# A nanobody against a RelE/ParE family toxin

The target is a RelE/ParE family toxin from a type II toxin-antitoxin system of Methanomicrobiales.

Target sequence: MTFRLMVDKRALGFLNSLEAKDQRIIKEKLKILQENPYPGSDGDKEKLHTNKKRESYRLHVARSFTVIYNINPDDNLVFITHIMSIEKAHRRYGRI

The binder is a 112-residue nanobody with three binding loops, CDR1 to CDR3.

Starting sequence: EVQLVESGGGLVQAGGSLRLSCVASGIDISDDPMAWYRQPPGNERDWVATIYGDSIHYADSVKGRFTVSRDNAKNTLYLQMNSLEPEDTATYYCWDNQDDIWGQGTLVTVSS

The two are predicted to dock like this:
Amino acid sequence: MTFRLMVDKRALGFLNSLEAKDQRIIKEKLKILQENPYPGSDGDKEKLHTNKKRESYRLHVARSFTVIYNINPDDNLVFITHIMSIEKAHRRYGRI
Amino acid sequence: EVQLVESGGGLVQAGGSLRLSCVASGIDISDDPMAWYRQPPGNERDWVATIYGDSIHYADSVKGRFTVSRDNAKNTLYLQMNSLEPEDTATYYCWDNQDDIWGQGTLVTVSS
């Protein structure tokens, strides 16, 4: 039931550029993905609708950040491809 | 409909180079985690490399010799193989995580 997180280098760079408080908040929230990366009752994880067999997901962090990720359930891997501010996430995913 | 097609395999002498291609059709692979695997004759399939986002991880046996790249305009994943060794002889497969699909494979034979 434990997943390994594979964090993209640019996502990691963004995380490392934040003030220590924000880094800690995001890292604490990412631990949730290691235990269970699927959406549940907490409402912080949600599917991104796709035309593919496996969905992409986003994790909301402290109403300030969004984490975009994919899951490989066969190898218990979570690929974290983006970490960004909520404002940038709205602009990138079609909110302009 | 949805498929991955590898190409670029062949016979090459030790020390040589090959570039493999994996062309996707029916899906857009631009944001997908993807991987290269290889199956040596008579052996199990071995992991070679994984790409996700802009990050790439390599098996120790190929690190420094192989390079993965992606051309989103062509919906294609590449494997550049340099300094080839006889132990690299295998059928090479690409795999897409988001549709959990494999290509048919392309045979690479490295002669001494």
């Amino acid at each position: 039931m434990t997943f390994r997180l594979m964090v993209d280098k640019r996502a990691l760079g963004f995380l490392n550029s934040l003030e220590a408080k924000d880094q800690r908040i995001i890292k604490e929230k990412l631990k949730i993905l290691q235990e269970n990366p699927y959406p549940g009752s907490d409402g912080d994880k949600e599917k991104l609708h796709t035309n593919k067999k496996r969905e992409s997901y986003r994790l909301h962090v402290a109403r300030s950040f969004t984490v975009i990720y994919n899951i490989n359930p066969d190898d218990n891997l979570v690929f974290i491809t983006h970490i960004m501010s909520i404002e940038k996430a709205h602009r990138r995913y079609g909110r302009i | 409909e949805v498929q991955l097609v590898e190409s670029g395999g062949g016979l090459v002498q030790a020390g040589g180079s090959l570039r493999l291609s994996c062309v996707a059709s029916g899906i857009d692979i631009s944001d997908d985690p993807m991987a290269w695997y290889r199956q040596p004759p008579g052996n199990e399939r071995d992991w070679v490399a994984t790409i996700y986002g802009d990050s790439i991880h390599y098996a120790d046996s190929v690190k420094g010799r192989f390079t993965v790249s992606r051309d989103n305009a062509k919906n294609t994943l590449y494997l550049q193989m340099n300094s080839l060794e006889p132990e690299d002889t295998a059928t090479y497969y690409c795999w897409d995580n988001q549709d959990d699909i494999w290509g048919q494979g392309t045979l690479v034979t490295v002669s001494s």

Both chains are numbered sequentially, without an antibody numbering scheme. The target's site spans the stretch from Met6 to Arg10, a basic loop at Lys52 to Arg54, and strands carrying Asn70 and Phe79.

Structures and binding changes alike come from scored computer predictions, not laboratory measurements. Each trial mutates the binder and is compared with the parent sequence, the best design so far.

## Contacts across the three loops

Trial 1 is Pro33Arg/Asn97Tyr/Asp100Glu. Pro33 rests on target Asn70 and Phe79, Asn97 hydrogen-bonds to target Arg54 and Ile71, and Asp100 forms salt bridges with target Lys53 and Arg54. Computed binding goes down sharply, and no reliable pose emerges. Larger side chains may crowd the interface, but none can be blamed individually.

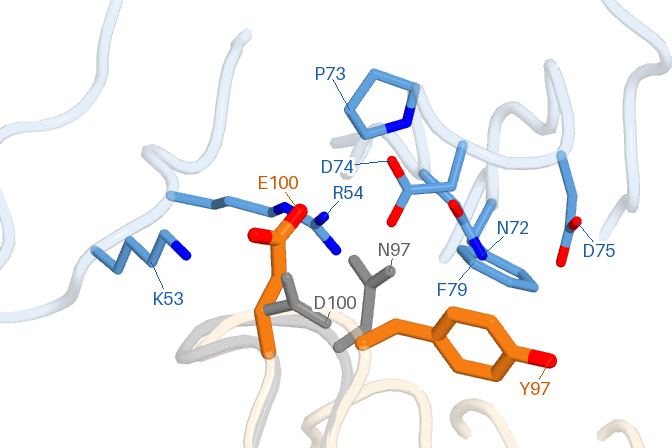
Asp100Glu and Asn97Tyr on the parent's pose near target Lys53, Arg54 and Asn72, with old side chains gray, new ones orange and target residues blue. Each close-up shows one of several predicted models, with close polar atoms joined by dashes; the text counts only contacts that most of the models share.

Trial 2, Gln98Gly, removes a side chain touching target Lys52 and Asn70, at a position that pairs backbone to backbone with target Lys53 and Arg54. The variant is far inferior by the score and cannot be placed confidently. Glycine probably sacrifices packing and loosens the paired backbone.

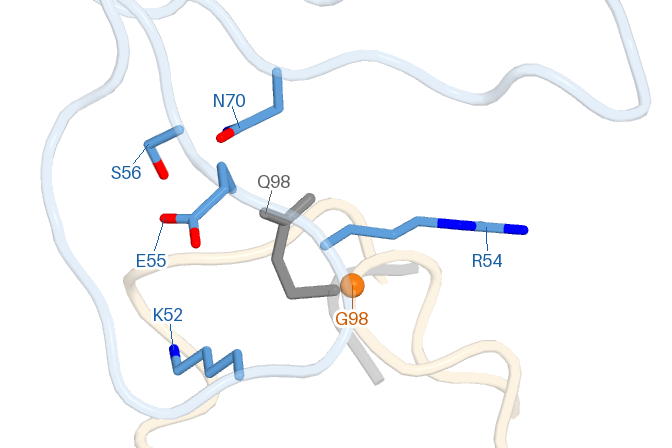
Gln98Gly on the parent's pose, near target Lys52, Arg54 and Asn70.

In trial 3, Gly53Arg/Asp99Tyr, the glycine only grazes target Asp8 and Thr81, while the aspartate contacts target Lys52 and the Lys53 backbone. Computed binding drops steeply. Without a dependable pose, the two effects cannot be separated.

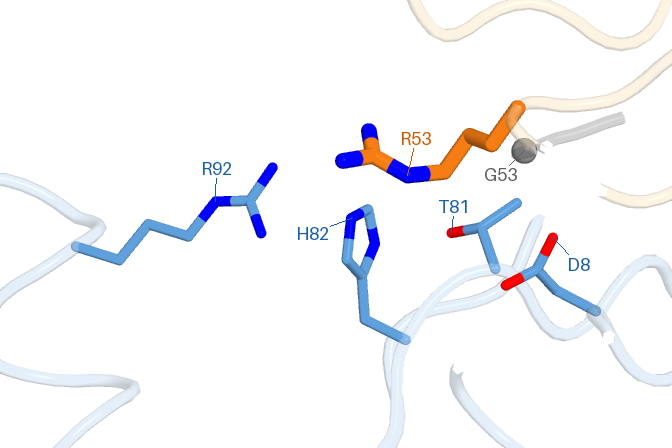
Gly53Arg on the parent's pose, near target Asp8, Thr81 and His82.

Trial 4 combines Asp28Glu/Tyr52Asn/Asn97Thr. Asp28's backbone bonds to target Lys52, Tyr52 covers target Met6, Val7, Asp8 and Phe79, and Asn97 holds target Arg54 and Ile71. The result is much inferior by the score, with an uncertain pose. Lost hydrophobic cover or lost hydrogen bonds could each contribute.

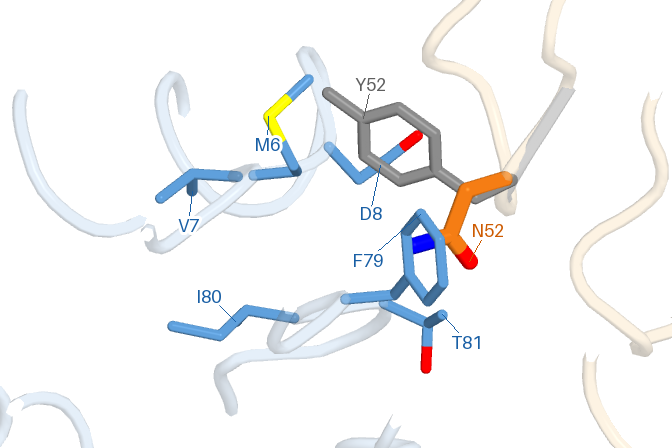
Tyr52Asn on the parent's pose, near target Met6, Val7 and Phe79.

Trial 5, Asp28Trp, changes a residue whose only contact is that backbone bond to target Lys52. Computed binding goes far down, leaving no trustworthy pose. The contacts do not explain this, though CDR1's shape or charge may matter.

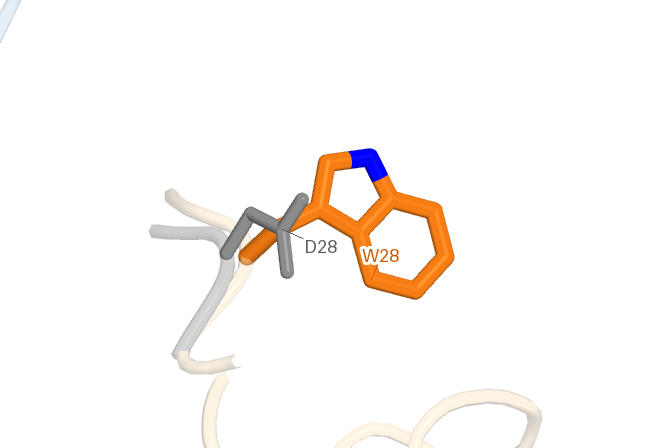
Asp28Trp on the parent's pose, with no target residue close enough to draw.

## CDR2 and the target's Asp8

Trial 6 is Ser55Pro. The serine hydrogen-bonds to target Asp8 through both backbone and side chain, and also to the target Lys9 backbone. The score falls heavily and no clear pose remains. Proline has neither a backbone NH nor a hydroxyl, which this version of the loop may need.

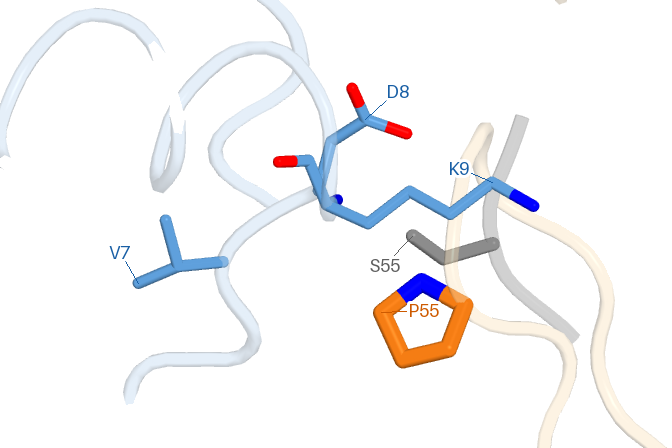
Ser55Pro on the parent's pose, beside target Val7, Asp8 and Lys9.

Trial 7, Asp54Asn, neutralizes a residue that forms a salt bridge with target Arg10 but also lies near the like-charged target Asp8. Computed binding goes down a long way, without a credible pose. Losing the bridge may hurt when nothing compensates for it.

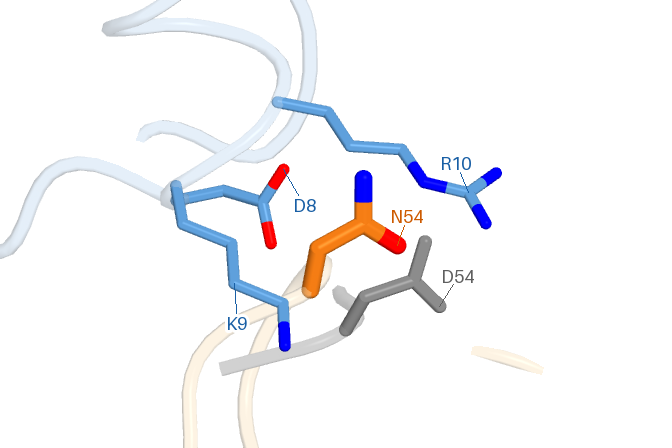
Asp54Asn on the parent's pose, beside target Asp8, Lys9 and Arg10.

Trial 8 is Tyr52Leu/Asp54Ser/Asp99Ser. Tyr52 covers the patch around target Phe79, Asp54 sits between target Asp8 and Arg10, and Asp99 touches target Lys52 and Lys53. Computed binding goes up, and this becomes the parent sequence. Leu52 keeps the tyrosine's contacts and adds target Thr81, Ser54's side chain hydrogen-bonds to target Asp8, and Ser99 hardly touches the target. Replacing repulsion with a hydrogen bond plausibly helps, although the three mutations share the credit. The salt bridge to target Arg10 is evidently dispensable here.

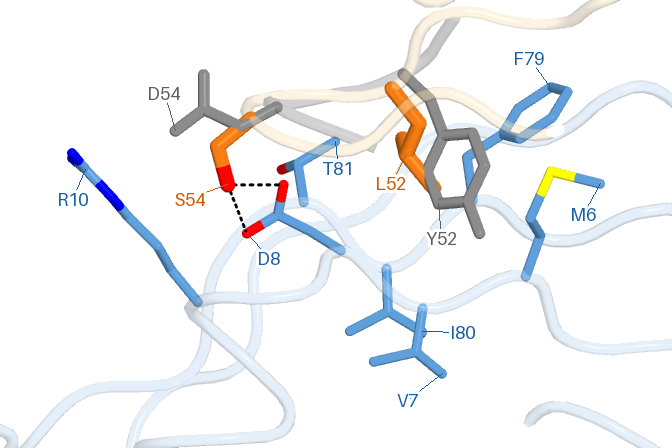
Tyr52Leu and Asp54Ser with target Met6, Asp8, Arg10 and Phe79.

Trial 9 applies Ser55Pro to this parent, where the serine packs against and bonds to target Asp8 and Lys9. It is far inferior by the score, with no convincing placement. The loop probably still depends on those bonds.

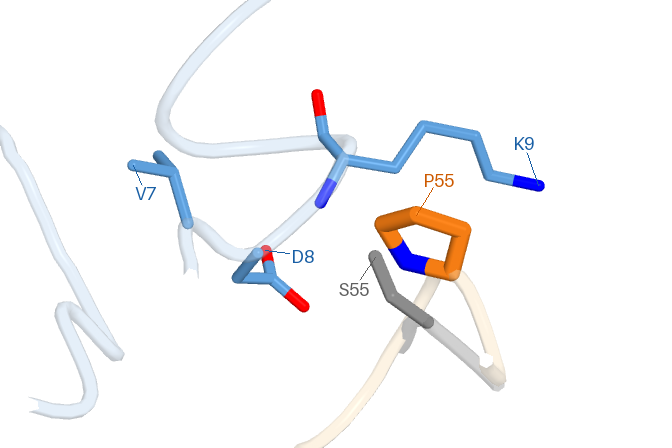
Ser55Pro on the parent's pose, near target Asp8 and Lys9.

Trial 10 is Gly53Arg/His57Ala. Gly53 merely brushes target Asp8, and His57 leans on target Met6. The pair is superior by the score and is carried forward. Arg53 forms a salt bridge with target Asp8 and hydrogen-bonds to target His82 and the Thr81 backbone, despite the nearby positive charge of target Arg10. Ala57 makes little contact. The arginine's network is the likely gain, but it is not tested alone, and trial 3 suggests that it depends on the surrounding sequence.

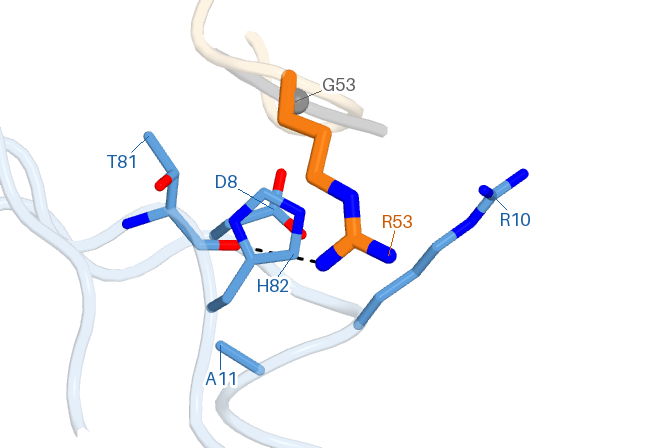
Gly53Arg with target Asp8, Arg10, Thr81 and His82.

Trial 11 makes Ser55Pro in the Arg53 parent, where the serine still bonds to target Asp8 and Lys9. Computed binding goes up, so the proline joins the parent sequence. Pro55 scarcely touches target Lys9, but Arg53 gains a backbone hydrogen bond to target Asp8 and packing on target Thr81, while binder Asp31 reaches target His82. With Arg53 able to take over the serine's hold, proline may now usefully stiffen the loop. The same mutation can thus fare very differently as its neighbors change.

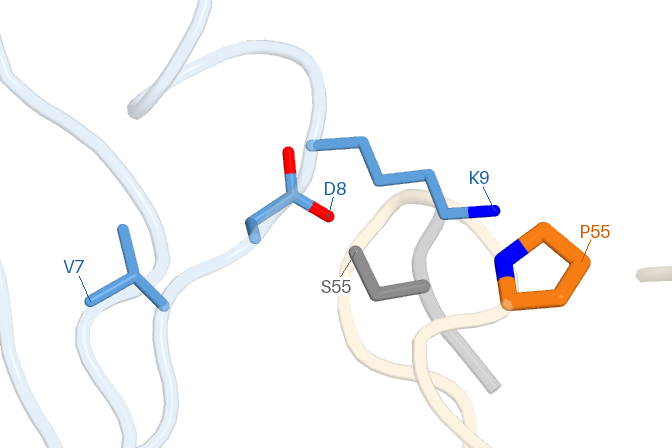
Ser55Pro with target Val7, Asp8 and Lys9.

## Around the target's basic loop

Trial 12 is Ile27Met/Trp95Tyr. Ile27 lies against target Lys52, and Trp95 skims target Arg54 and Asn72. Computed binding holds about level, and the parent stays. Met27 keeps its contact and Tyr95 bonds to target Arg54, perhaps offset by lost packing on target His82 and Val7.

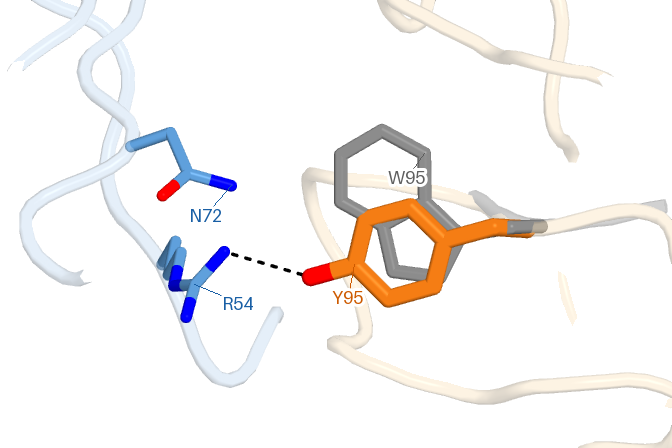
Trp95Tyr with target Arg54 and Asn72.

Trial 13, Asp100Gly, removes the carboxylate that pairs with target Lys53 and Arg54 near target Asp74. This is inferior by the score. Gly100 retains only a faint contact with target Arg54, suggesting that the salt bridges outweigh repulsion from target Asp74.

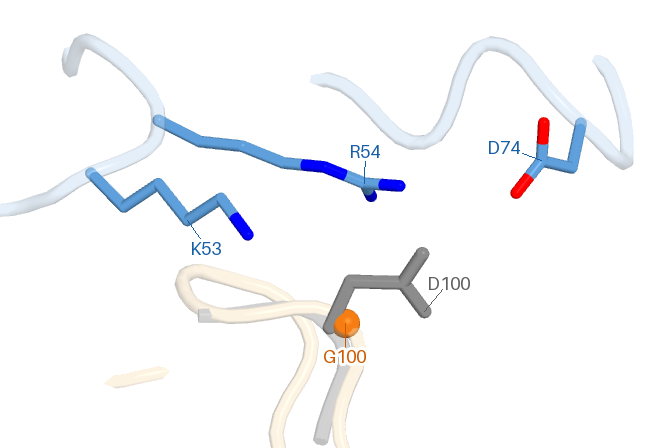
Asp100Gly with target Lys53, Arg54 and Asp74.

## Side chains of CDR2 and CDR3

Trial 14 is Arg53Leu/Pro55Arg/Ile56Met. Arg53 links target Asp8, Thr81 and His82, Pro55 is barely in contact, and Ile56 packs against target Met6 and Asp8. Computed binding goes down. Leu53 keeps some packing and its backbone bond but loses the side-chain polar network, and Met56 has no steady contact. Arg55's new contacts with target Met6, Val7 and Asp8 apparently cannot compensate.

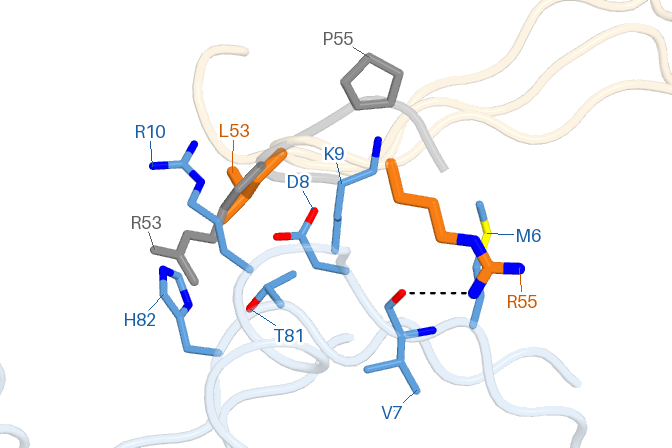
Arg53Leu and Pro55Arg with target Met6, Asp8, Thr81 and His82.

Trial 15, Ile56Val, shortens the side chain resting on target Met6 and Asp8. The score is essentially unchanged, and the parent is kept. Val56 touches the target only lightly, but binder Thr50 now meets target Met6, which may make up the difference.

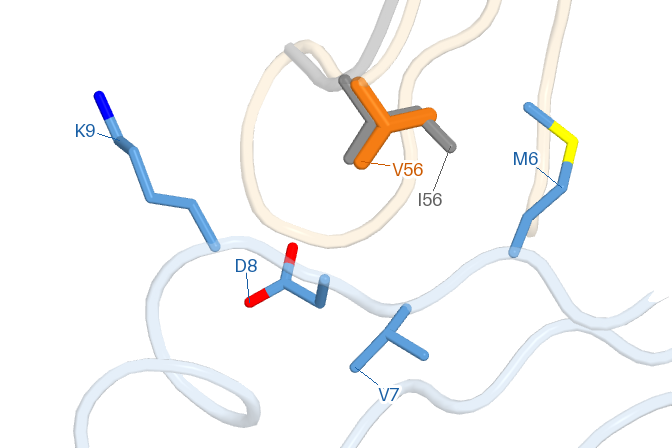
Ile56Val with target Met6, Val7, Asp8 and Lys9.

Trial 16, Arg53Asn/Gln98Trp, alters both the arginine at target Asp8 and the glutamine bonded to the target's basic loop and Asn70. Computed binding plunges, and the pose becomes unreliable. Both residues look like anchors, so either change could be responsible.

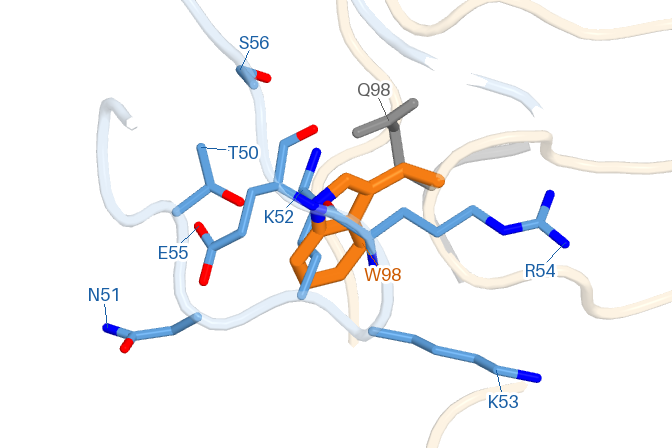
Gln98Trp on the parent's pose, near target Lys52, Lys53 and Arg54.

Trial 17 is Ser54Trp, at a serine that hydrogen-bonds to target Asp8 and the Lys9 backbone. The variant is inferior by the score. Trp54 keeps the backbone bond and lies against target Arg10, but the hydroxyl's bonds vanish and Arg53 loses its bond to target His82. A small polar residue seems to fit better.

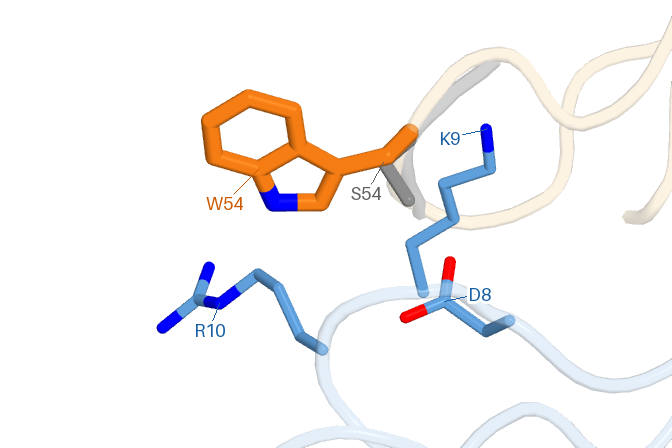
Ser54Trp with target Asp8, Lys9 and Arg10.

Trial 18, Ser99Phe, enlarges a residue that just reaches target Lys53. Computed binding barely moves, so the serine remains. Phe99 packs against target Lys52 while binder Ile27 loses that contact, which looks like an even exchange.

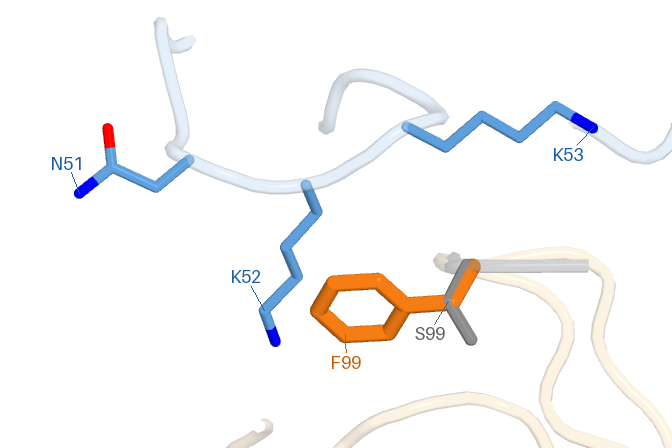
Ser99Phe with target Asn51, Lys52 and Lys53.

Trial 19 is Arg53Asp/Ser99Arg, changing the salt-bridge partner of target Asp8 and the serine beside target Lys53. Computed binding goes down drastically, with no settled pose. Each new charge would face a like charge on the target, so repulsion at either position is plausible.

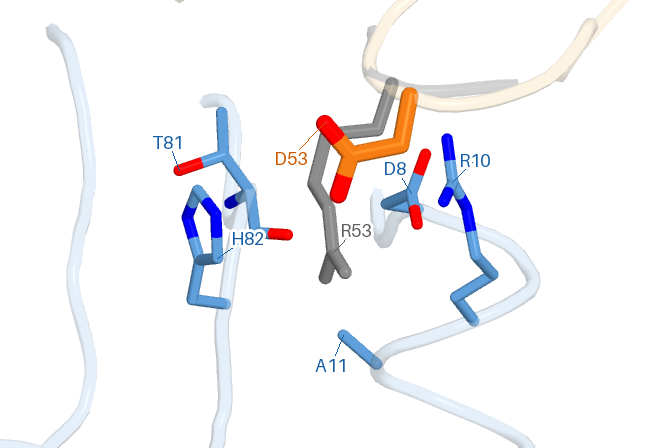
Arg53Asp on the parent's pose, near target Asp8, Arg10 and His82.

## What the target wants from a binder

The best design comes from trial 11 and carries Tyr52Leu/Gly53Arg/Asp54Ser/Ser55Pro/His57Ala/Asp99Ser. It is far superior to the start by the score, and its predicted interface is confident.

Final sequence: EVQLVESGGGLVQAGGSLRLSCVASGIDISDDPMAWYRQPPGNERDWVATILRSPIAYADSVKGRFTVSRDNAKNTLYLQMNSLEPEDTATYYCWDNQSDIWGQGTLVTVSS

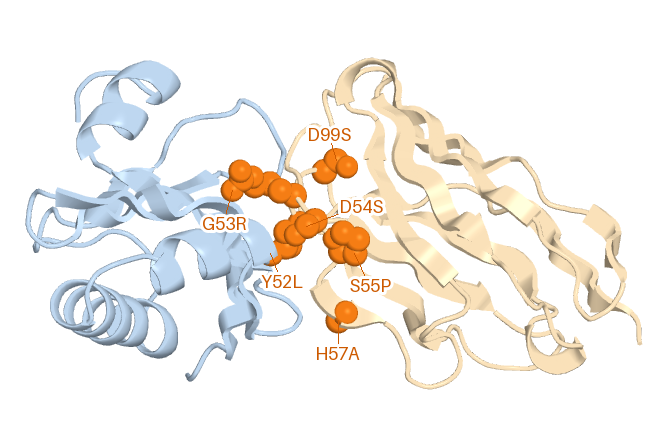
The final complex, with the target pale blue, the binder pale orange and side chains that differ from the start as orange spheres.

The predictions favor two polar anchors with hydrophobic packing between them. In CDR2, Arg53 and the small hydroxyl-bearing Ser54 hold target Asp8, with the arginine also reaching target Thr81 and His82. Pro55 is favored only in the background containing Arg53 and Ala57. Between the anchors, the binder's nonpolar Leu52 and Pro33 cover target Phe79.

At the target's basic loop, the predictions favor the binder's hydrogen-bonding amides Asn97 and Gln98, although Asn97 is never mutated alone. They also favor the binder's acidic Asp100 facing target Lys53 and Arg54, and the final model keeps binder Asp28 and Asp32 at target Lys52.

Binder positions 27, 56, 95 and 99 tolerate some substitution without a predicted gain. The predictions argue against glycine at 98 or 100, tryptophan at 28 or 54, and, less directly, giving up Arg53 or placing like charges opposite target Asp8 and the basic loop.